Client: The target is a bacterial UPF0175 family protein: MPTVTLELEKELADLLRPAQGRLEDVLKEYLVLELYRRRKISSGKAAEILGMERLEFIRYASRMGIPFLDMDEEEWAEEVRNIRRLG

The starting minibinder is: SKKRSEAAEELLEKMQEAKKNGGLTEDELYEAFEKASDEDILELGEDGDERFLLKKLSFQAIAFDKPSAAERLFRLFPDDEDIKAVKEYYEARQ

Here is the predicted structure of the unmutated complex.
Amino acid sequence: MPTVTLELEKELADLLRPAQGRLEDVLKEYLVLELYRRRKISSGKAAEILGMERLEFIRYASRMGIPFLDMDEEEWAEEVRNIRRLG
Amino acid sequence: SKKRSEAAEELLEKMQEAKKNGGLTEDELYEAFEKASDEDILELGEDGDERFLLKKLSFQAIAFDKPSAAERLFRLFPDDEDIKAVKEYYEARQ
């Protein structure tokens, strides 16, 4: 699968640039949070992509205003399947 | 129609707020959970929609470092397949 390269205008890049670390990591974080907010990916997948523990990601996303309790039955079933995979 | 205690009504209200607002109200939710009696929680769990919230709460409690709340739900709903899965996950992390 080919990668996608994105060029950001200086103003946008400067607004996104973190005090420490890489701009690419900030962009990845925002994209993953939005995919999770839209329920396109599970908490397990989001955590995997960001290199976080699942429980850490769930706390983090909740602080960013993405409620864990609002997922529907299908989304919850996916979370439970991921939980059972670890046992 | 069923009559709920004031503590049960508060817990349900806080779960609905947390469903809408996320962890921004987490302290109030877990305080309301502590105030509710075991009987209140079991009665809430008789309704399918409210049971669904309690299932999700059992996992959220682990994520939010509220082990006493999670363990309470494991005890009150020992035959719920989803809560059993959460319990097994929790025990594997010990």

Consultant: All structures and binding effects discussed here are predictions; none has been measured.

Client: What does G22P do in the binder?

Consultant: It ranks better and is carried forward. The loop glycine only grazes the target's Ser62 and Pro67, whereas proline rests against Gly65, and its ring may steady the loop. Elsewhere, binder Tyr89 gains a hydrogen bond to the target's Arg54.

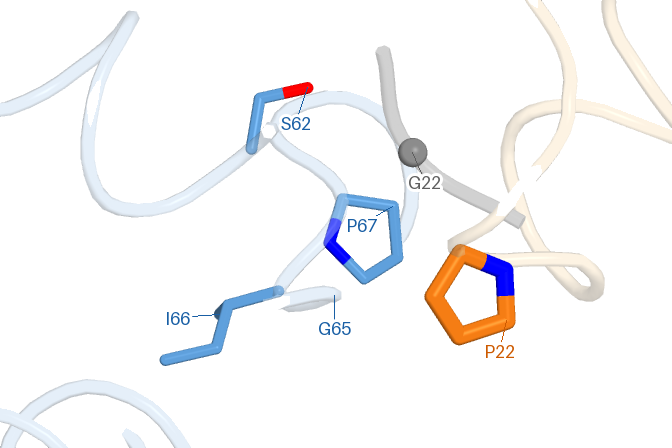
G22P near target Ser62, Gly65 and Pro67, with the old side chain gray, the new one orange and target residues blue. Throughout, dashed lines are the polar contacts of just the one model drawn; a bond that most other predictions lack is treated as absent in the text.

Client: What about K56Q, in helix 4?

Consultant: It is predicted to bind far more weakly. Lysine hydrogen-bonds to the target's backbone at Leu69 and Met71 while lying against Leu69 and Trp76. Glutamine keeps all but the Leu69 bond. Lysine's reach and positive charge probably suit those backbone oxygens better.

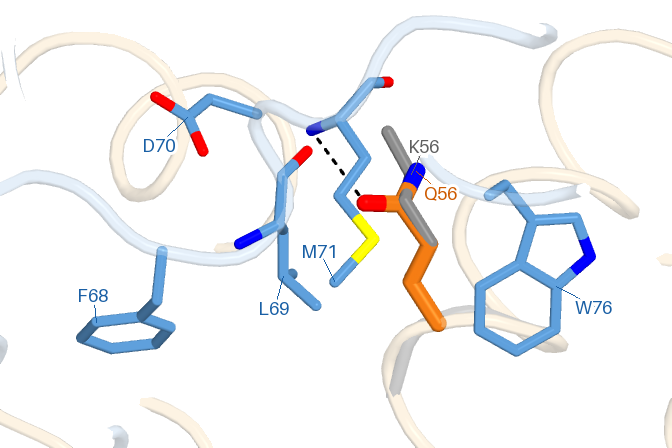
K56Q beside target Leu69, Met71 and Trp76.

Client: And K56W at the same position?

Consultant: That ranks far worse. Tryptophan touches the target's Leu69, Met71 and Trp76 but makes neither backbone hydrogen bond, and binder Asp49 ends up near the like-charged target Glu73. Nonpolar bulk apparently cannot replace lysine's bonds, so Lys56 stays.

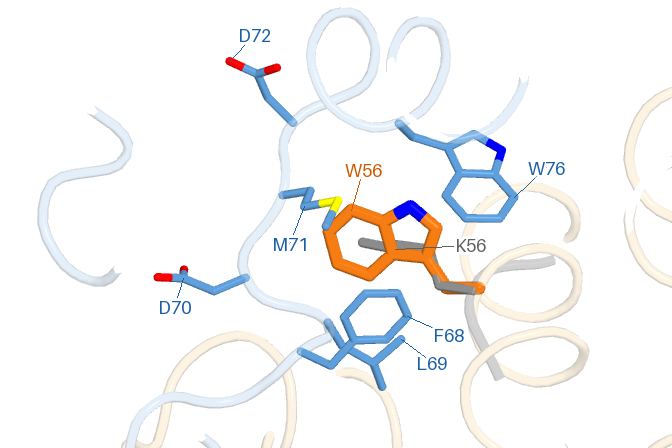
K56W among target Leu69, Met71 and Trp76.

Client: How do M15L and F59L fare together?

Consultant: They are predicted to be neutral and are not kept. Position 15, in helix 1, skims the target's Leu69 with either side chain. In helix 4, Leu59 retains phenylalanine's contacts with the target's Ile58, Phe68 and Trp76 but loses Ile83. This hydrophobic patch seems not to require an aromatic partner.

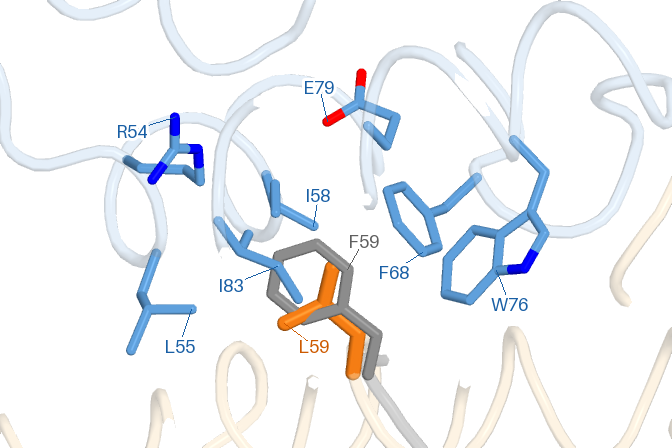
F59L facing target Ile58, Phe68, Trp76 and Ile83.

Client: What happens with T25D plus Q60Y?

Consultant: The modelled interaction gets much weaker. Loop position 25 has no lasting target contact either way. In helix 4, Tyr60 adds the target's Ile58 and Met71 to glutamine's contacts with Phe68 and Leu69. However, binder Phe59 loses Phe68, and Tyr89 loses its hydrogen bond. The ring may crowd its neighbors, though neither edit can be blamed alone.

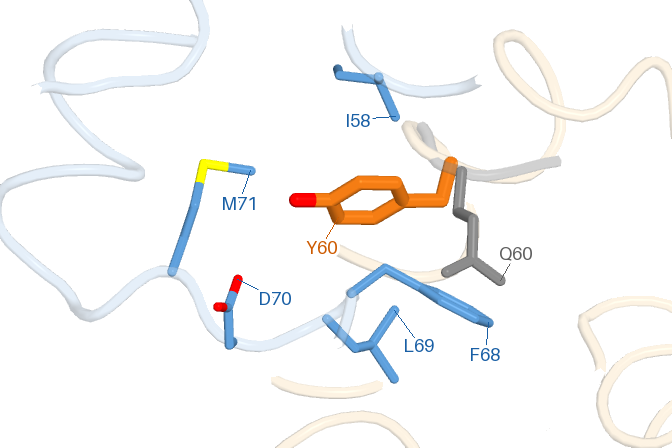
Q60Y near target Ile58, Phe68, Leu69 and Met71.

Client: What about A18M, in helix 1?

Consultant: It is inferior by the score. Alanine only brushes the target's Pro67 and Leu69, while methionine settles against Leu69. But binder Gln60 loses the target's Phe68, and the Tyr89 hydrogen bond disappears, suggesting that extra bulk here shifts the fit elsewhere.

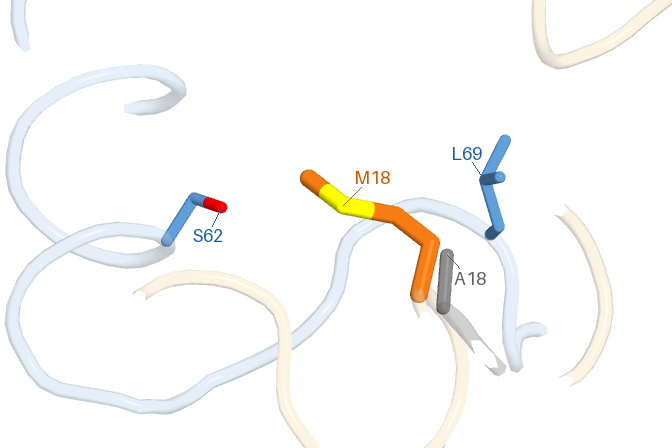
A18M with target Ser62 and Leu69.

Client: Does L57V change anything?

Consultant: It ranks about the same and is not adopted. This helix 4 position goes from grazing the target's Leu69 to resting on it, but either hydrophobic side chain appears adequate.

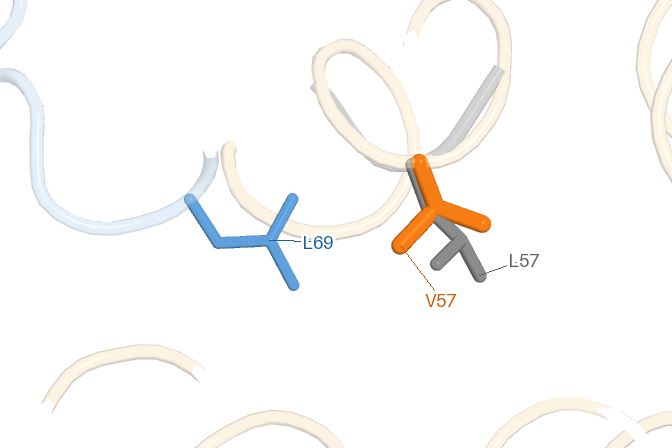
L57V beside target Leu69.

Client: And Q60E combined with A85V?

Consultant: The pair is level by the score, so the best design so far still carries only G22P. Glu60 keeps glutamine's contacts with the target's Phe68 and Leu69. In helix 6, Val85 reaches the target's Val80 and Ile83, as well as the Arg84 that alanine touches. Meanwhile, binder Glu81 and Tyr89 lose their hydrogen bonds to Arg84 and Arg54, respectively. Gains and losses may cancel.

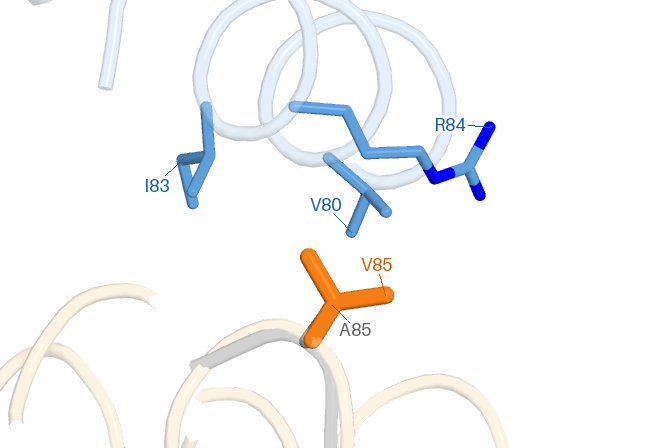
A85V facing target Val80, Ile83 and Arg84.

Client: What does F52L do alongside F59L?

Consultant: This design is predicted to bind more tightly and becomes the best design so far. In helix 4, Leu52 keeps the target's Glu73 and Trp76 but lets go of Asp72, while Leu59 holds phenylalanine's contacts with Ile58, Phe68, Trp76 and Ile83. Binder Asp82 also gains the target's Val80. Smaller side chains may seat more comfortably around Trp76, but neither edit is tested alone.

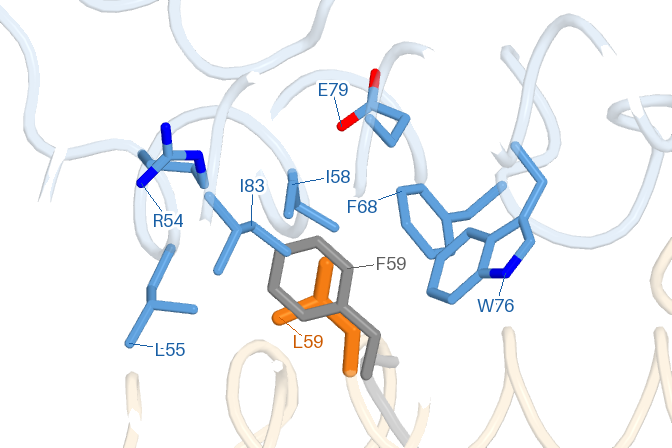
F59L near target Ile58, Phe68, Trp76 and Ile83.

Client: And A85V by itself, on that design?

Consultant: It is predicted to be beneficial and is kept. Valine again extends alanine's contact with the target's Arg84 to Val80 and Ile83. Covering that nonpolar helix face probably outweighs the loss of binder Glu81's backbone hydrogen bond to Arg84. The earlier tie involved both Q60E and a different parent design, so its cause remains open.

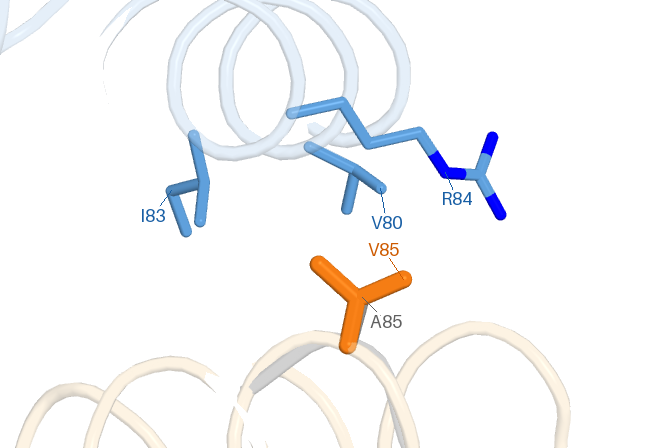
A85V against target Val80, Ile83 and Arg84.

Client: How about E81D, also in helix 6?

Consultant: The modelled interaction is essentially unchanged, and Glu81 stays. Both acidic side chains make only glancing contact with the target's Arg84, so shortening this one has little to disturb.

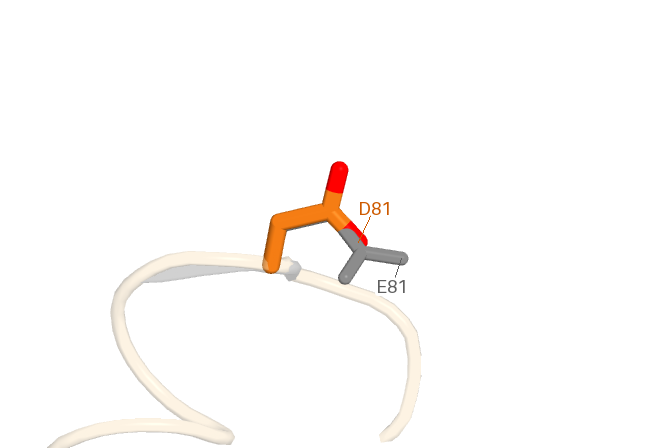
E81D, with no target residue close enough to draw.

Client: What about I62V, in helix 4?

Consultant: It ties with the best design so far and is left out. Valine touches the target's Leu55 just as isoleucine does. Binder Lys56 loses the target's Phe68 and binder Leu57 loses Leu69, at no evident cost.

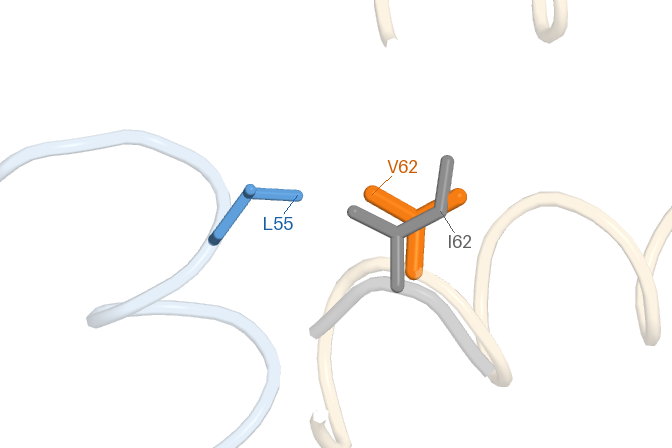
I62V beside target Leu55.

Client: And L53I with A63M, in the same helix?

Consultant: That design is far inferior by the score. Position 53 only skims the target's Leu69 either way. Ala63 nestles against the target's Leu55 and Ile58; methionine adds Phe68 and a backbone hydrogen bond to Arg59. Yet binder Lys56, Leu57 and Leu59 lose the target's Phe68, Leu69 and Ile58, respectively. Methionine may be too large for the space, although the pairing leaves that uncertain.

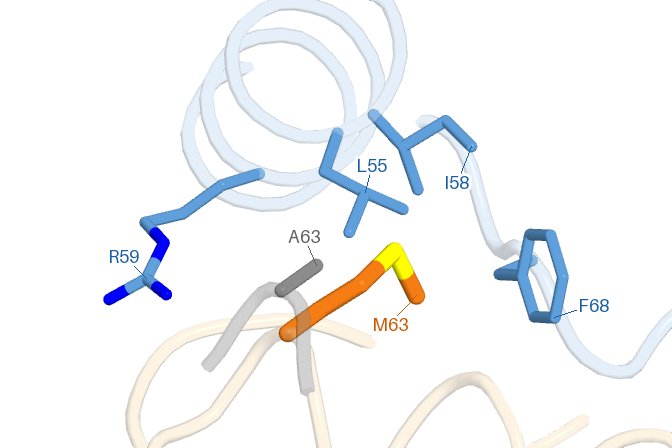
A63M among target Leu55, Ile58, Arg59 and Phe68.

Client: What does L59V do?

Consultant: It is predicted to be neutral, and leucine remains. Valine keeps the target's Phe68 and Trp76 but falls short of Ile58. The patch seems to accept hydrophobic side chains of several sizes.

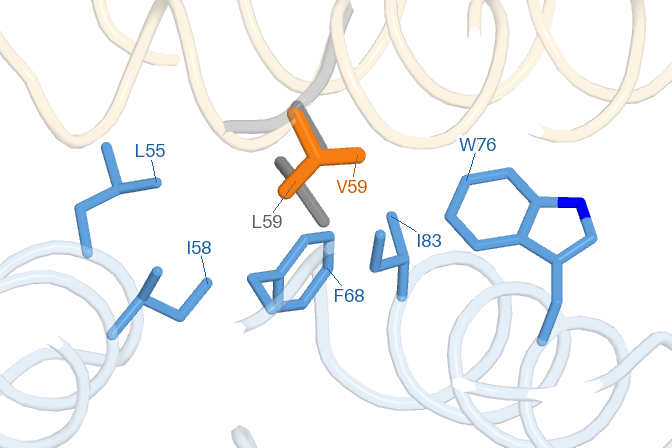
L59V facing target Ile58, Phe68 and Trp76.

Client: And Y89F, in helix 6?

Consultant: It ranks about equally and is not retained. Removing the hydroxyl removes the hydrogen bond to the target's Arg54, but the ring still lies against Arg54, Leu55, Ile83 and Gly87. The ring probably matters more than the bond, so losing that bond is unlikely by itself to explain earlier drops.

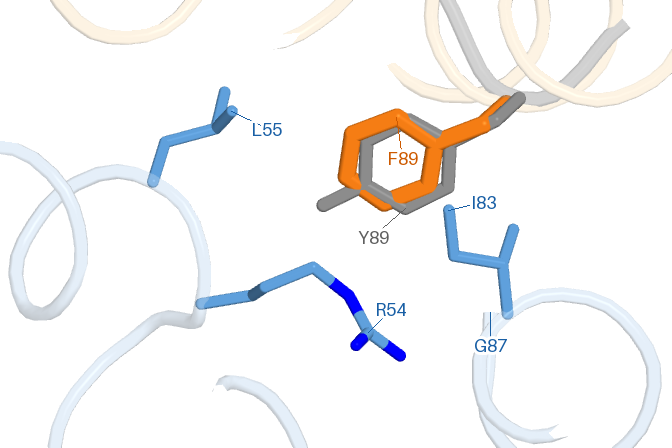
Y89F among target Arg54, Leu55, Ile83 and Gly87.

Client: How does A63S fare?

Consultant: Predicted binding hardly moves, so alanine stays. Serine is nearly as small and touches the same target residues, Leu55 and Ile58, so a little polarity appears tolerable.

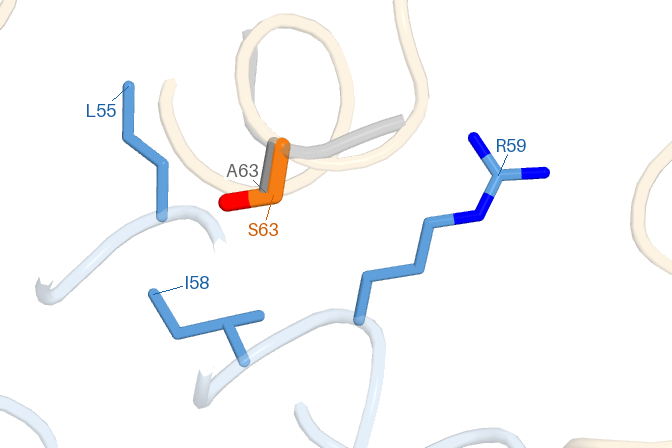
A63S beside target Leu55, Ile58 and Arg59.

Client: What about D82T, in helix 6?

Consultant: It is level by the score and is not taken up. Like aspartate, threonine hydrogen-bonds to the target's Trp76 and touches both Trp76 and Val80. The negative charge looks dispensable.

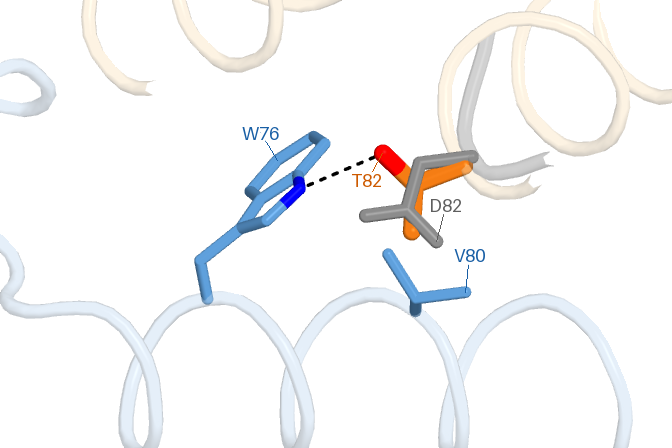
D82T next to target Trp76 and Val80.

Client: And A63D?

Consultant: It is predicted to be strongly deleterious. Aspartate forms a salt bridge with the target's Arg54 and keeps Leu55, but loses Ile58. Binder Lys56, Leu57 and Leu59 shed the same contacts as in the A63M design. Since serine is tolerated, the likely problem is forcing a larger, charged group into a snug hydrophobic spot.

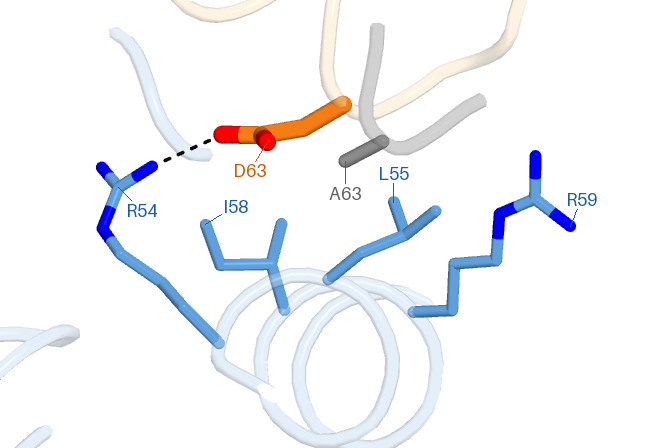
A63D near target Arg54, Leu55 and Ile58.

Client: What happens with D82A and R93H, both in helix 6?

Consultant: Together they rank about the same and are not kept. Ala82 still touches the target's Trp76 but gives up the hydrogen bond and the Val80 contact. His93 trades arginine's salt bridge with the target's Glu53 and contact with Leu55 for a contact with Gly87. Neither polar link looks essential, though the edits could mask each other.

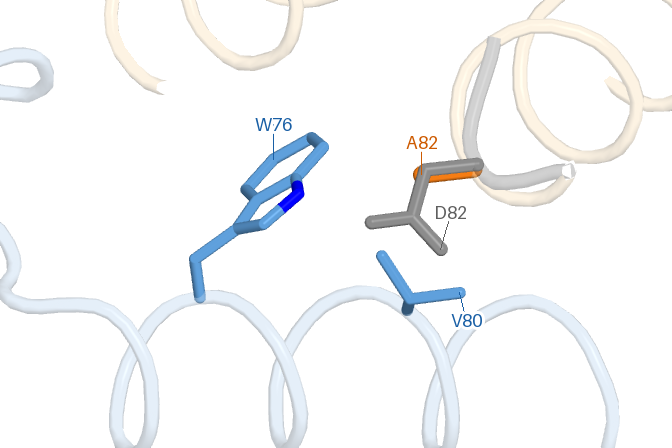
D82A beside target Trp76 and Val80.

Client: Which design is best overall?

Consultant: The one carrying G22P, F52L, F59L and A85V. It ranks far better than the start, and its predicted interface is confident: SKKRSEAAEELLEKMQEAKKNPGLTEDELYEAFEKASDEDILELGEDGDERLLLKKLSLQAIAFDKPSAAERLFRLFPDDEDIKVVKEYYEARQ

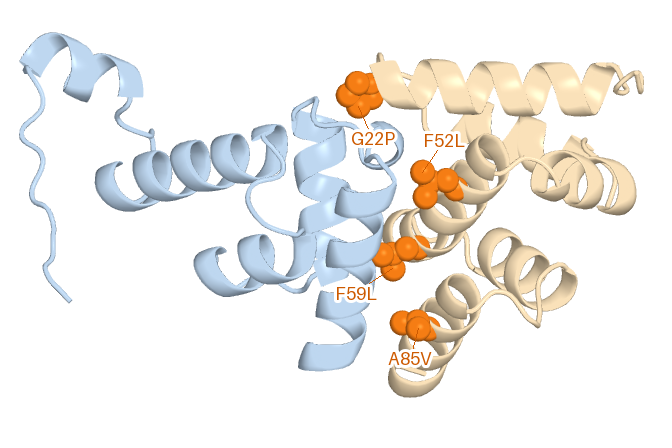
The final complex, with the target pale blue, the binder pale orange and side chains that differ from the start as orange spheres.

Client: So what does this target want from a binder?

Consultant: The predictions favor hydrophobic cover for the target's Leu55, Ile58, Phe68, Leu69, Trp76 and Ile83, mostly from binder helices 4 and 6, together with Lys56 hydrogen-bonding to the target's backbone at Leu69 and Met71.

On the binder, they favor leucines at 52 and 59 as a pair, though 59 also accepts valine. Position 62 takes isoleucine or valine, and 63 needs something small and uncharged. Valine suits 85, an aromatic ring serves at 89, and proline suits the loop at 22. Positions 57, 81 and 82 tolerate conservative swaps.

They disfavor replacing Lys56, placing aspartate at 63 and enlarging 18 to methionine. Bulk at 60 or 63 is also suspect, though seen only in paired edits. In these models, an added contact or salt bridge is no gain when the surrounding fit suffers.